Substitutions in an antibody Fv against a DUF6527 family protein

Target, a DUF6527 family protein from Enterobacterales: MCHILAKILRWLNFTHFDFITKKSKSYPLASEVNDEEIIFVTDSGVQKWACLRCPGQCGAVISLSLNQNRSPKWTLTTDLLNRSTLKPSIHQTNKCGCHFWITKGQVIWCKNGKPQKYN

Starting Fv: VH: QVQLVQSGAEVKKPGSSVKVSCKASGGSLYDNAVSWVRQAPGQGLEWMGGIYPTLGLTNYAQKFQGRVTITADESTSTAYMELSSLRSEDTAVYYCARDGFFLLQLHANPWGPEVIWGQGTTVTVSS VL: QSALTQPASVSASPGQSITISCTGTSSDVGYGYDDSWYQQHPGKAPKLLIFDDDTRISGVSHRFSGSKSGNTASLTISGLQAEDEADYYCASYGNNNELVFGTGTKVTVL

The site centred on target Y27 and W49, an aromatic pair flanked by charged E32, D43, K48 and R70. Light CDR-L2 and nearby framework residues covered this patch, with light R56 and S58 hydrogen-bonding backbone to backbone with target Y27. Heavy CDR-H3 lay against target Y27 to A30 and the strand around V61, while CDR-H1 reached target N94 and K95.

Numbering runs sequentially along each chain, not by an antibody scheme. Every structure and every effect on binding here was predicted by computer, and none was measured. Each mutant was built on the best design so far, called the baseline, and compared with it.

1. Heavy T54I with light T55V came out ahead in the prediction, and both were kept. In CDR-H2, threonine had only grazed target K95, whereas isoleucine packed against target N94. In CDR-L2, valine gave up threonine's hydrogen bond to target W49 but still rested on Y27 and W49 and added K48. Heavy D31 also gained a salt bridge to target K95. Valine is a nonpolar near-match for threonine's shape, which plausibly suited the aromatic patch, though either substitution could have supplied the gain.

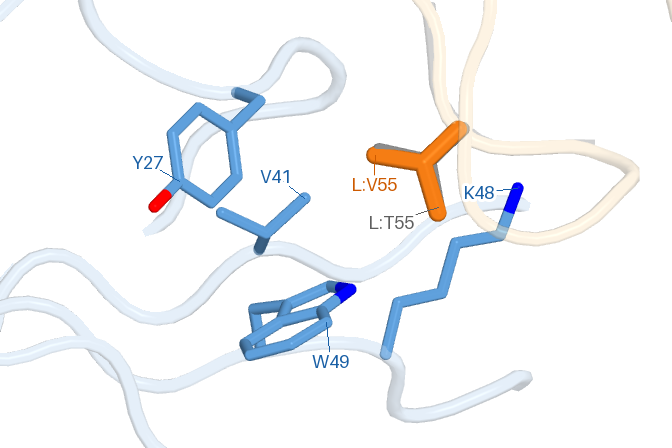
Light T55V beside target Y27, K48 and W49, with the old side chain gray, the new one orange and target residues blue. Each close-up shows one of several predicted models, with close polar atoms joined by dashes; the text follows the consensus of the predictions, so the two can differ.

2. Light F51W with light I57L ranked far lower. Framework F51 had packed against target Y27 and W49, and CDR-L2 I57 against Y27, but the mutant could not be placed reliably on the target. The larger indole may have crowded the aromatic patch, although the leucine could also have contributed.

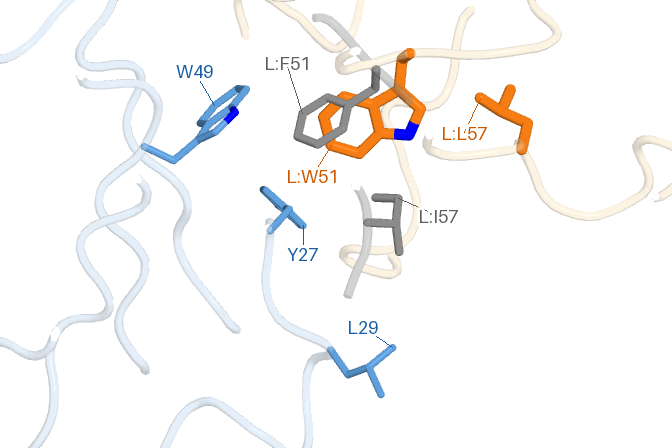
Light F51W and I57L with target Y27, L29 and W49.

3. Heavy A108L plus light S58A fell behind the baseline. In CDR-L2, alanine preserved the backbone bond to target Y27 and the packing on P28, but had no hydroxyl to hydrogen-bond with E32. The CDR-H3 leucine gained only a faint contact with target N94, and the pose shifted. The missing hydroxyl is a likely cost, though it was not tested alone.

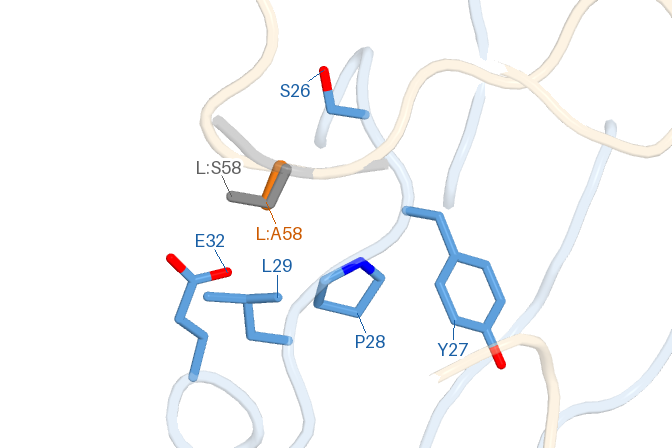
Light S58A near target Y27, P28 and E32.

4. Light G30K and light D34P, both in CDR-L1, ranked higher and joined the baseline. Light position 30 had no stable target contact before or after. Light D34 had packed against target R70 and formed a salt bridge with it, while proline hardly reached it. These contacts do not explain the gain; proline's restricted backbone may have favored a useful loop shape.

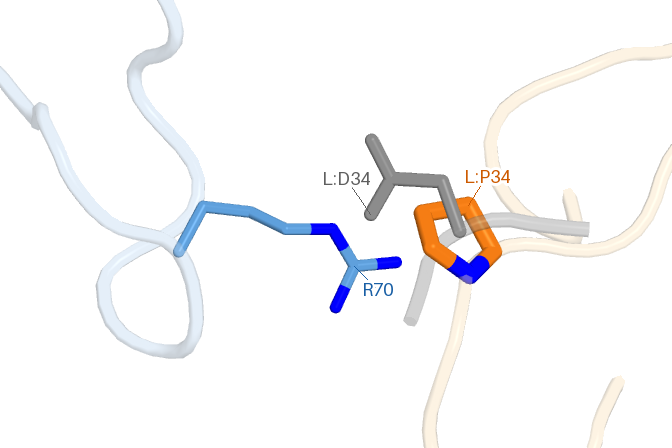
Light D34P next to target R70.

5. Light V55E with light R56M came out far behind, with no dependable pose. In CDR-L2, valine had sat against target Y27, K48 and W49, and arginine had paired with target D43. Putting a carboxylate against the aromatic rings seems the likelier problem, since later mutants tolerated losing that arginine.

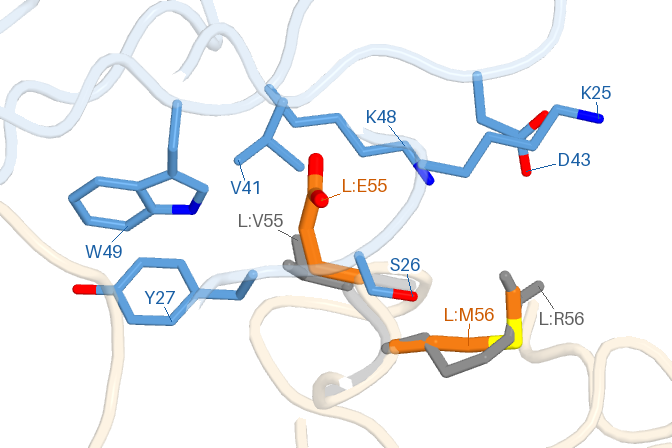
Light V55E and R56M laid onto the baseline pose, with target Y27, D43, K48 and W49.

6. Heavy L106F and light S58V put the design far lower in the ranking. Heavy L106, in CDR-H3, had just brushed target P72, while light S58 had engaged target Y27, P28 and E32. No convincing pose emerged. Valine cannot replace serine's side-chain hydrogen bond and its branch may have crowded the backbone pairing, but the added phenyl ring is also suspect.

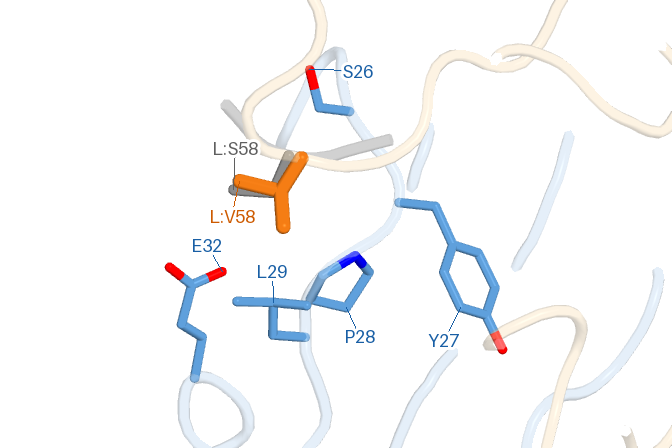
Light S58V alongside target Y27, P28 and E32.

7. Heavy G112R with light I57L ranked lower. The CDR-H3 position made no lasting target contact as either residue, and leucine packed against target Y27 as isoleucine had. The contacts leave the loss unexplained. Leucine's different branching or the loss of a flexible glycine could have mattered.

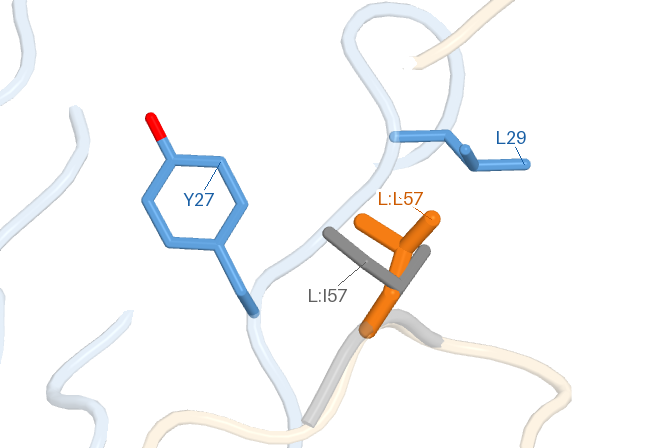
Light I57L with target Y27 and L29.

8. Heavy E114L plus light D52V finished far behind. In CDR-L2, aspartate had hydrogen-bonded to target W49 and formed a salt bridge with R70. Valine packed against both and made a backbone bond to W49, but could not pair with the charge. Heavy position 114, in CDR-H3, stayed out of steady contact. Light D54 lost its backbone bond to target K48, and light V55 its packing on target W49. New contacts with target A30, N67 and N94 apparently did not make up for the disturbed CDR-L2.

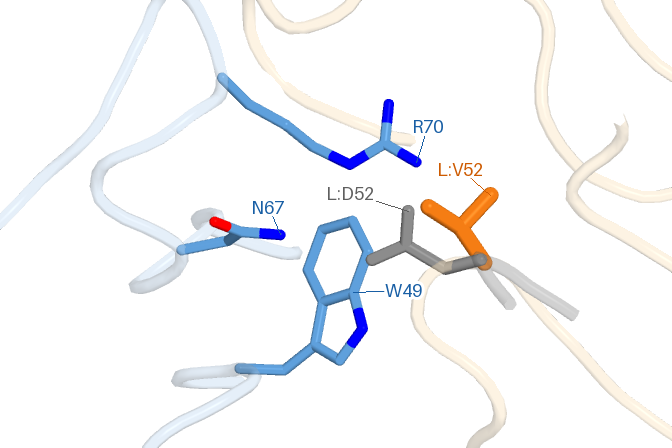
Light D52V among target W49, N67 and R70.

9. Heavy G112Q with light D52G ranked far lower, and the prediction found no clear placement. Heavy G112 had no stable contact to lose. Glycine at light 52, however, removed the carboxylate facing target R70 and the side chain resting on W49, and may have loosened the loop.

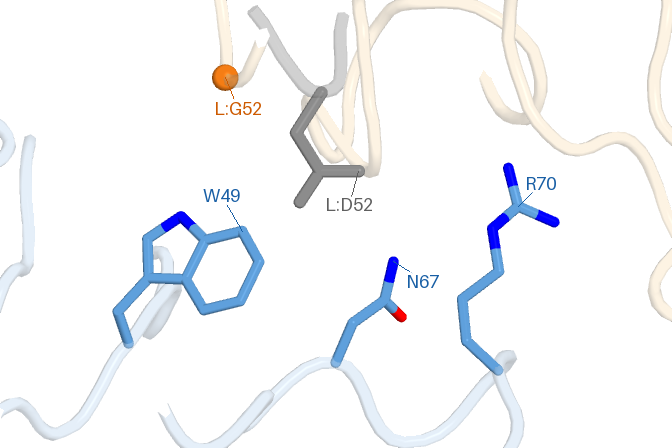
Light D52G with target W49, N67 and R70.

10. Heavy L106W and light S58E came out far behind in the prediction, leaving the pose uncertain. In the baseline arrangement, glutamate would put a negative charge near target E32, where serine had offered a hydrogen bond. Repulsion is a reasonable guess, as is difficulty fitting tryptophan where leucine had only skimmed target P72.

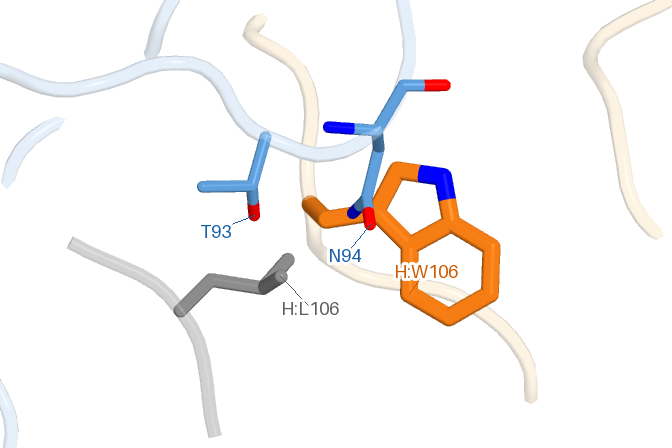
Heavy L106W laid onto the baseline pose, near target T93 and N94.

11. Heavy L106Y with light F51Y ranked far below the baseline and gave no trustworthy pose. Tyrosine added a hydroxyl to the framework ring that had packed against target Y27 and W49, perhaps without room or a partner for it. Phenylalanine, tryptophan and tyrosine at heavy 106 had now all accompanied large losses, but always alongside a substitution at a light-chain contact.

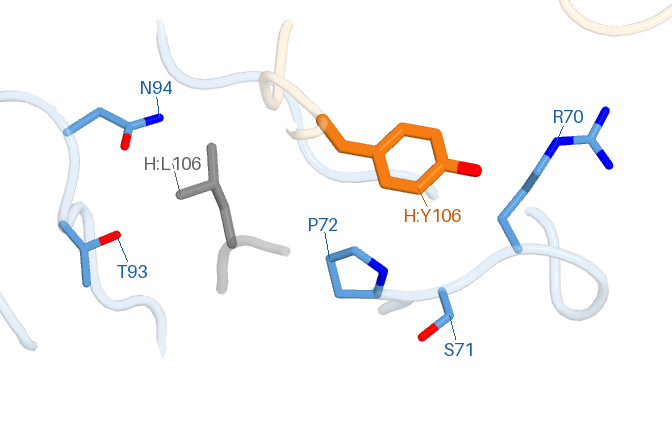
Heavy L106Y laid onto the baseline pose, with target R70, P72 and N94.

12. Heavy L55M plus light D52G fell far behind, without a reliable placement. Heavy L55, in CDR-H2, had made only glancing contact with target N94. A repeat loss for light D52G with a different partner strengthened the inference that the aspartate's hold on target W49 and R70 mattered.

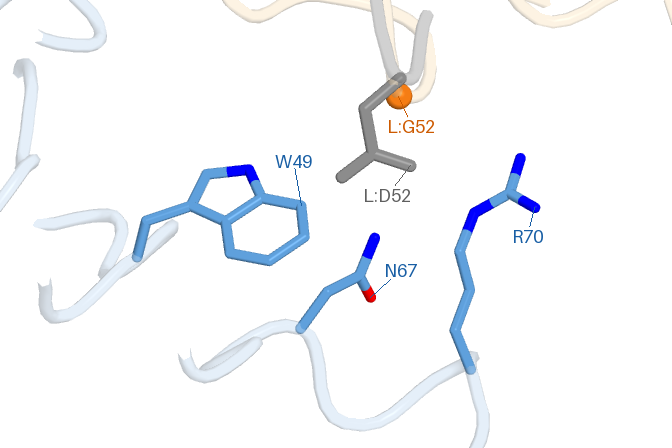
Light D52G beside target W49, N67 and R70.

13. Heavy D31E with heavy P113W ranked lower. In CDR-H1, glutamate kept the charge but lost the salt bridge to target K95, merely grazing it and N94. In CDR-H3, tryptophan gained a marginal contact with target W49. The longer acid may have fitted poorly, or removing proline may have altered the loop.

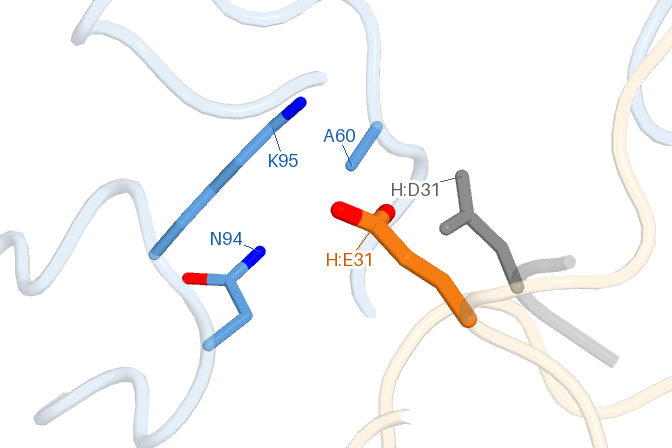
Heavy D31E near target N94 and K95.

14. Light R56S and light I57W came out far behind, and no pose could be assigned with confidence. These CDR-L2 neighbors had supplied a salt bridge to target D43 and packing against Y27. Serine removed the charge, while tryptophan put a much larger group at the aromatic patch, where it may not have fitted.

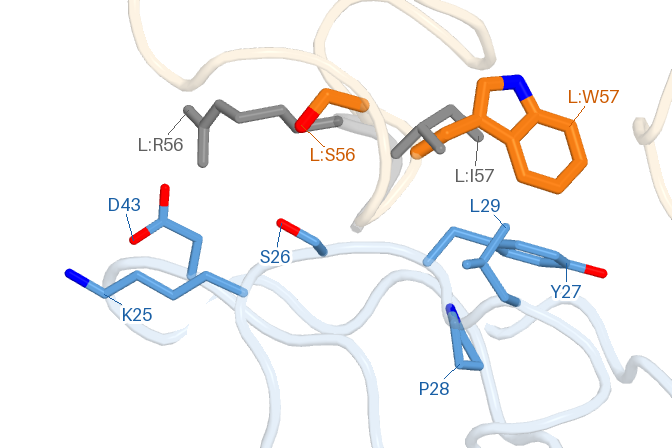
Light I57W and R56S with target Y27, L29 and D43.

15. Heavy D31T with light R56S ranked about level with the baseline and was not carried forward. The salt bridges to target K95 and D43 both disappeared. Serine retained the backbone bond to target Y27, and light H62 gained a hydrogen bond to target S26. Neither bridge therefore looked essential, which points to light I57W as the main problem in the previous mutant.

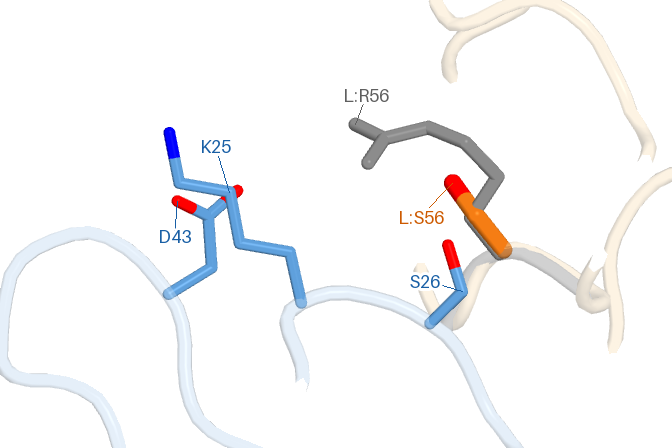
Light R56S near target K25, S26 and D43.

16. Light D52Y plus light R56T ranked far lower. Tyrosine packed against target W49 and R70 but lost aspartate's hydrogen bond and salt bridge. Threonine behaved as serine had, keeping the backbone bond to target Y27 while light H62 bonded to target S26. That suggests light 52 was responsible, with packing a poor replacement for charge pairing.

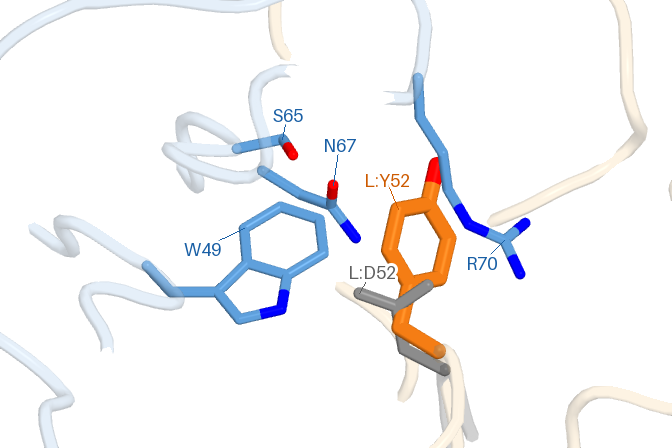
Light D52Y among target W49, N67 and R70.

17. Light G32D with light R56I came out ahead, and both were kept. Light position 32, in CDR-L1, had no steady target contact either way. Isoleucine dropped the salt bridge to target D43 but held the backbone bond to Y27, and light H62 again bonded to target S26. Serine and threonine had given the same pattern, so it cannot explain the gain alone. Isoleucine's preference for an extended backbone, or an indirect effect of the new aspartate, may have helped.

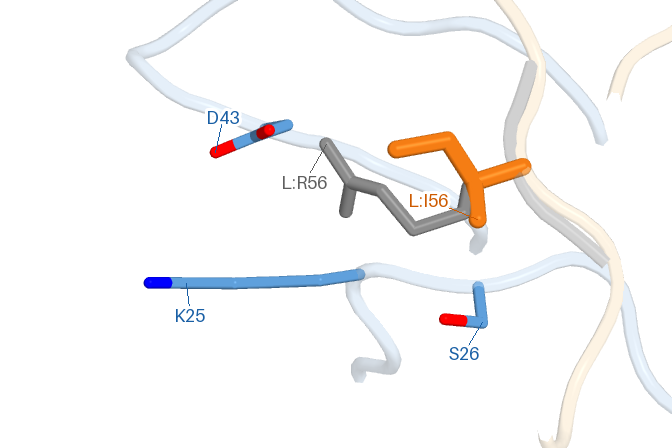
Light R56I with target K25, S26 and D43.

The best design carried heavy T54I and light G30K, G32D, D34P, T55V and R56I. It ranked far higher than the starting Fv, and its predicted interface was moderately confident.

Final Fv: VH: QVQLVQSGAEVKKPGSSVKVSCKASGGSLYDNAVSWVRQAPGQGLEWMGGIYPILGLTNYAQKFQGRVTITADESTSTAYMELSSLRSEDTAVYYCARDGFFLLQLHANPWGPEVIWGQGTTVTVSS VL: QSALTQPASVSASPGQSITISCTGTSSDVKYDYPDSWYQQHPGKAPKLLIFDDDVIISGVSHRFSGSKSGNTASLTISGLQAEDEADYYCASYGNNNELVFGTGTKVTVL

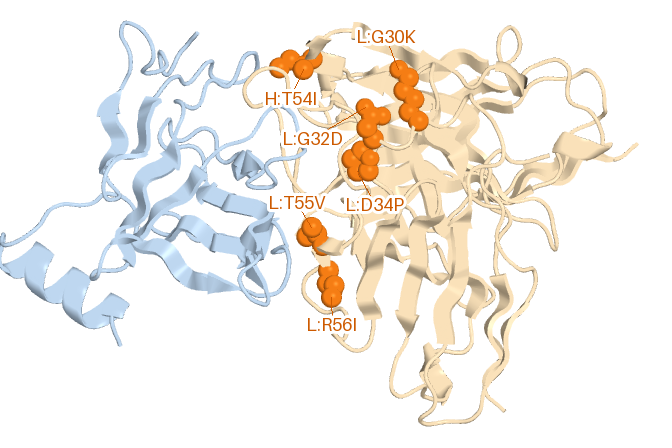
The final complex, with the target pale blue, the Fv pale orange and side chains that differ from the start as orange spheres.

Against this target, the predictions favored an interface built around light CDR-L2. They preferred aspartate at light 52, facing target W49 and R70, over glycine, valine or tyrosine. In the final model, light D53 and D54 added to the charge pairing at target R70 and K48. The target's Y27 and W49 suited the nonpolar light F51, V55 and I57, while light S58 offered a small hydroxyl-bearing side chain to target E32. Light 56 seemed to need its backbone bond to target Y27 more than a positive charge.

On the heavy chain, the favored design placed I54 on target N94 and K95, F101 on target A30, Q105 on target I62, and L106 on target W74 and H91. The predictions argued against larger rings at light 51 or 57, an acid at light 55, replacing light D52 or S58, and aromatics at heavy 106. Because substitutions always came in pairs, each of these preferences remains an inference.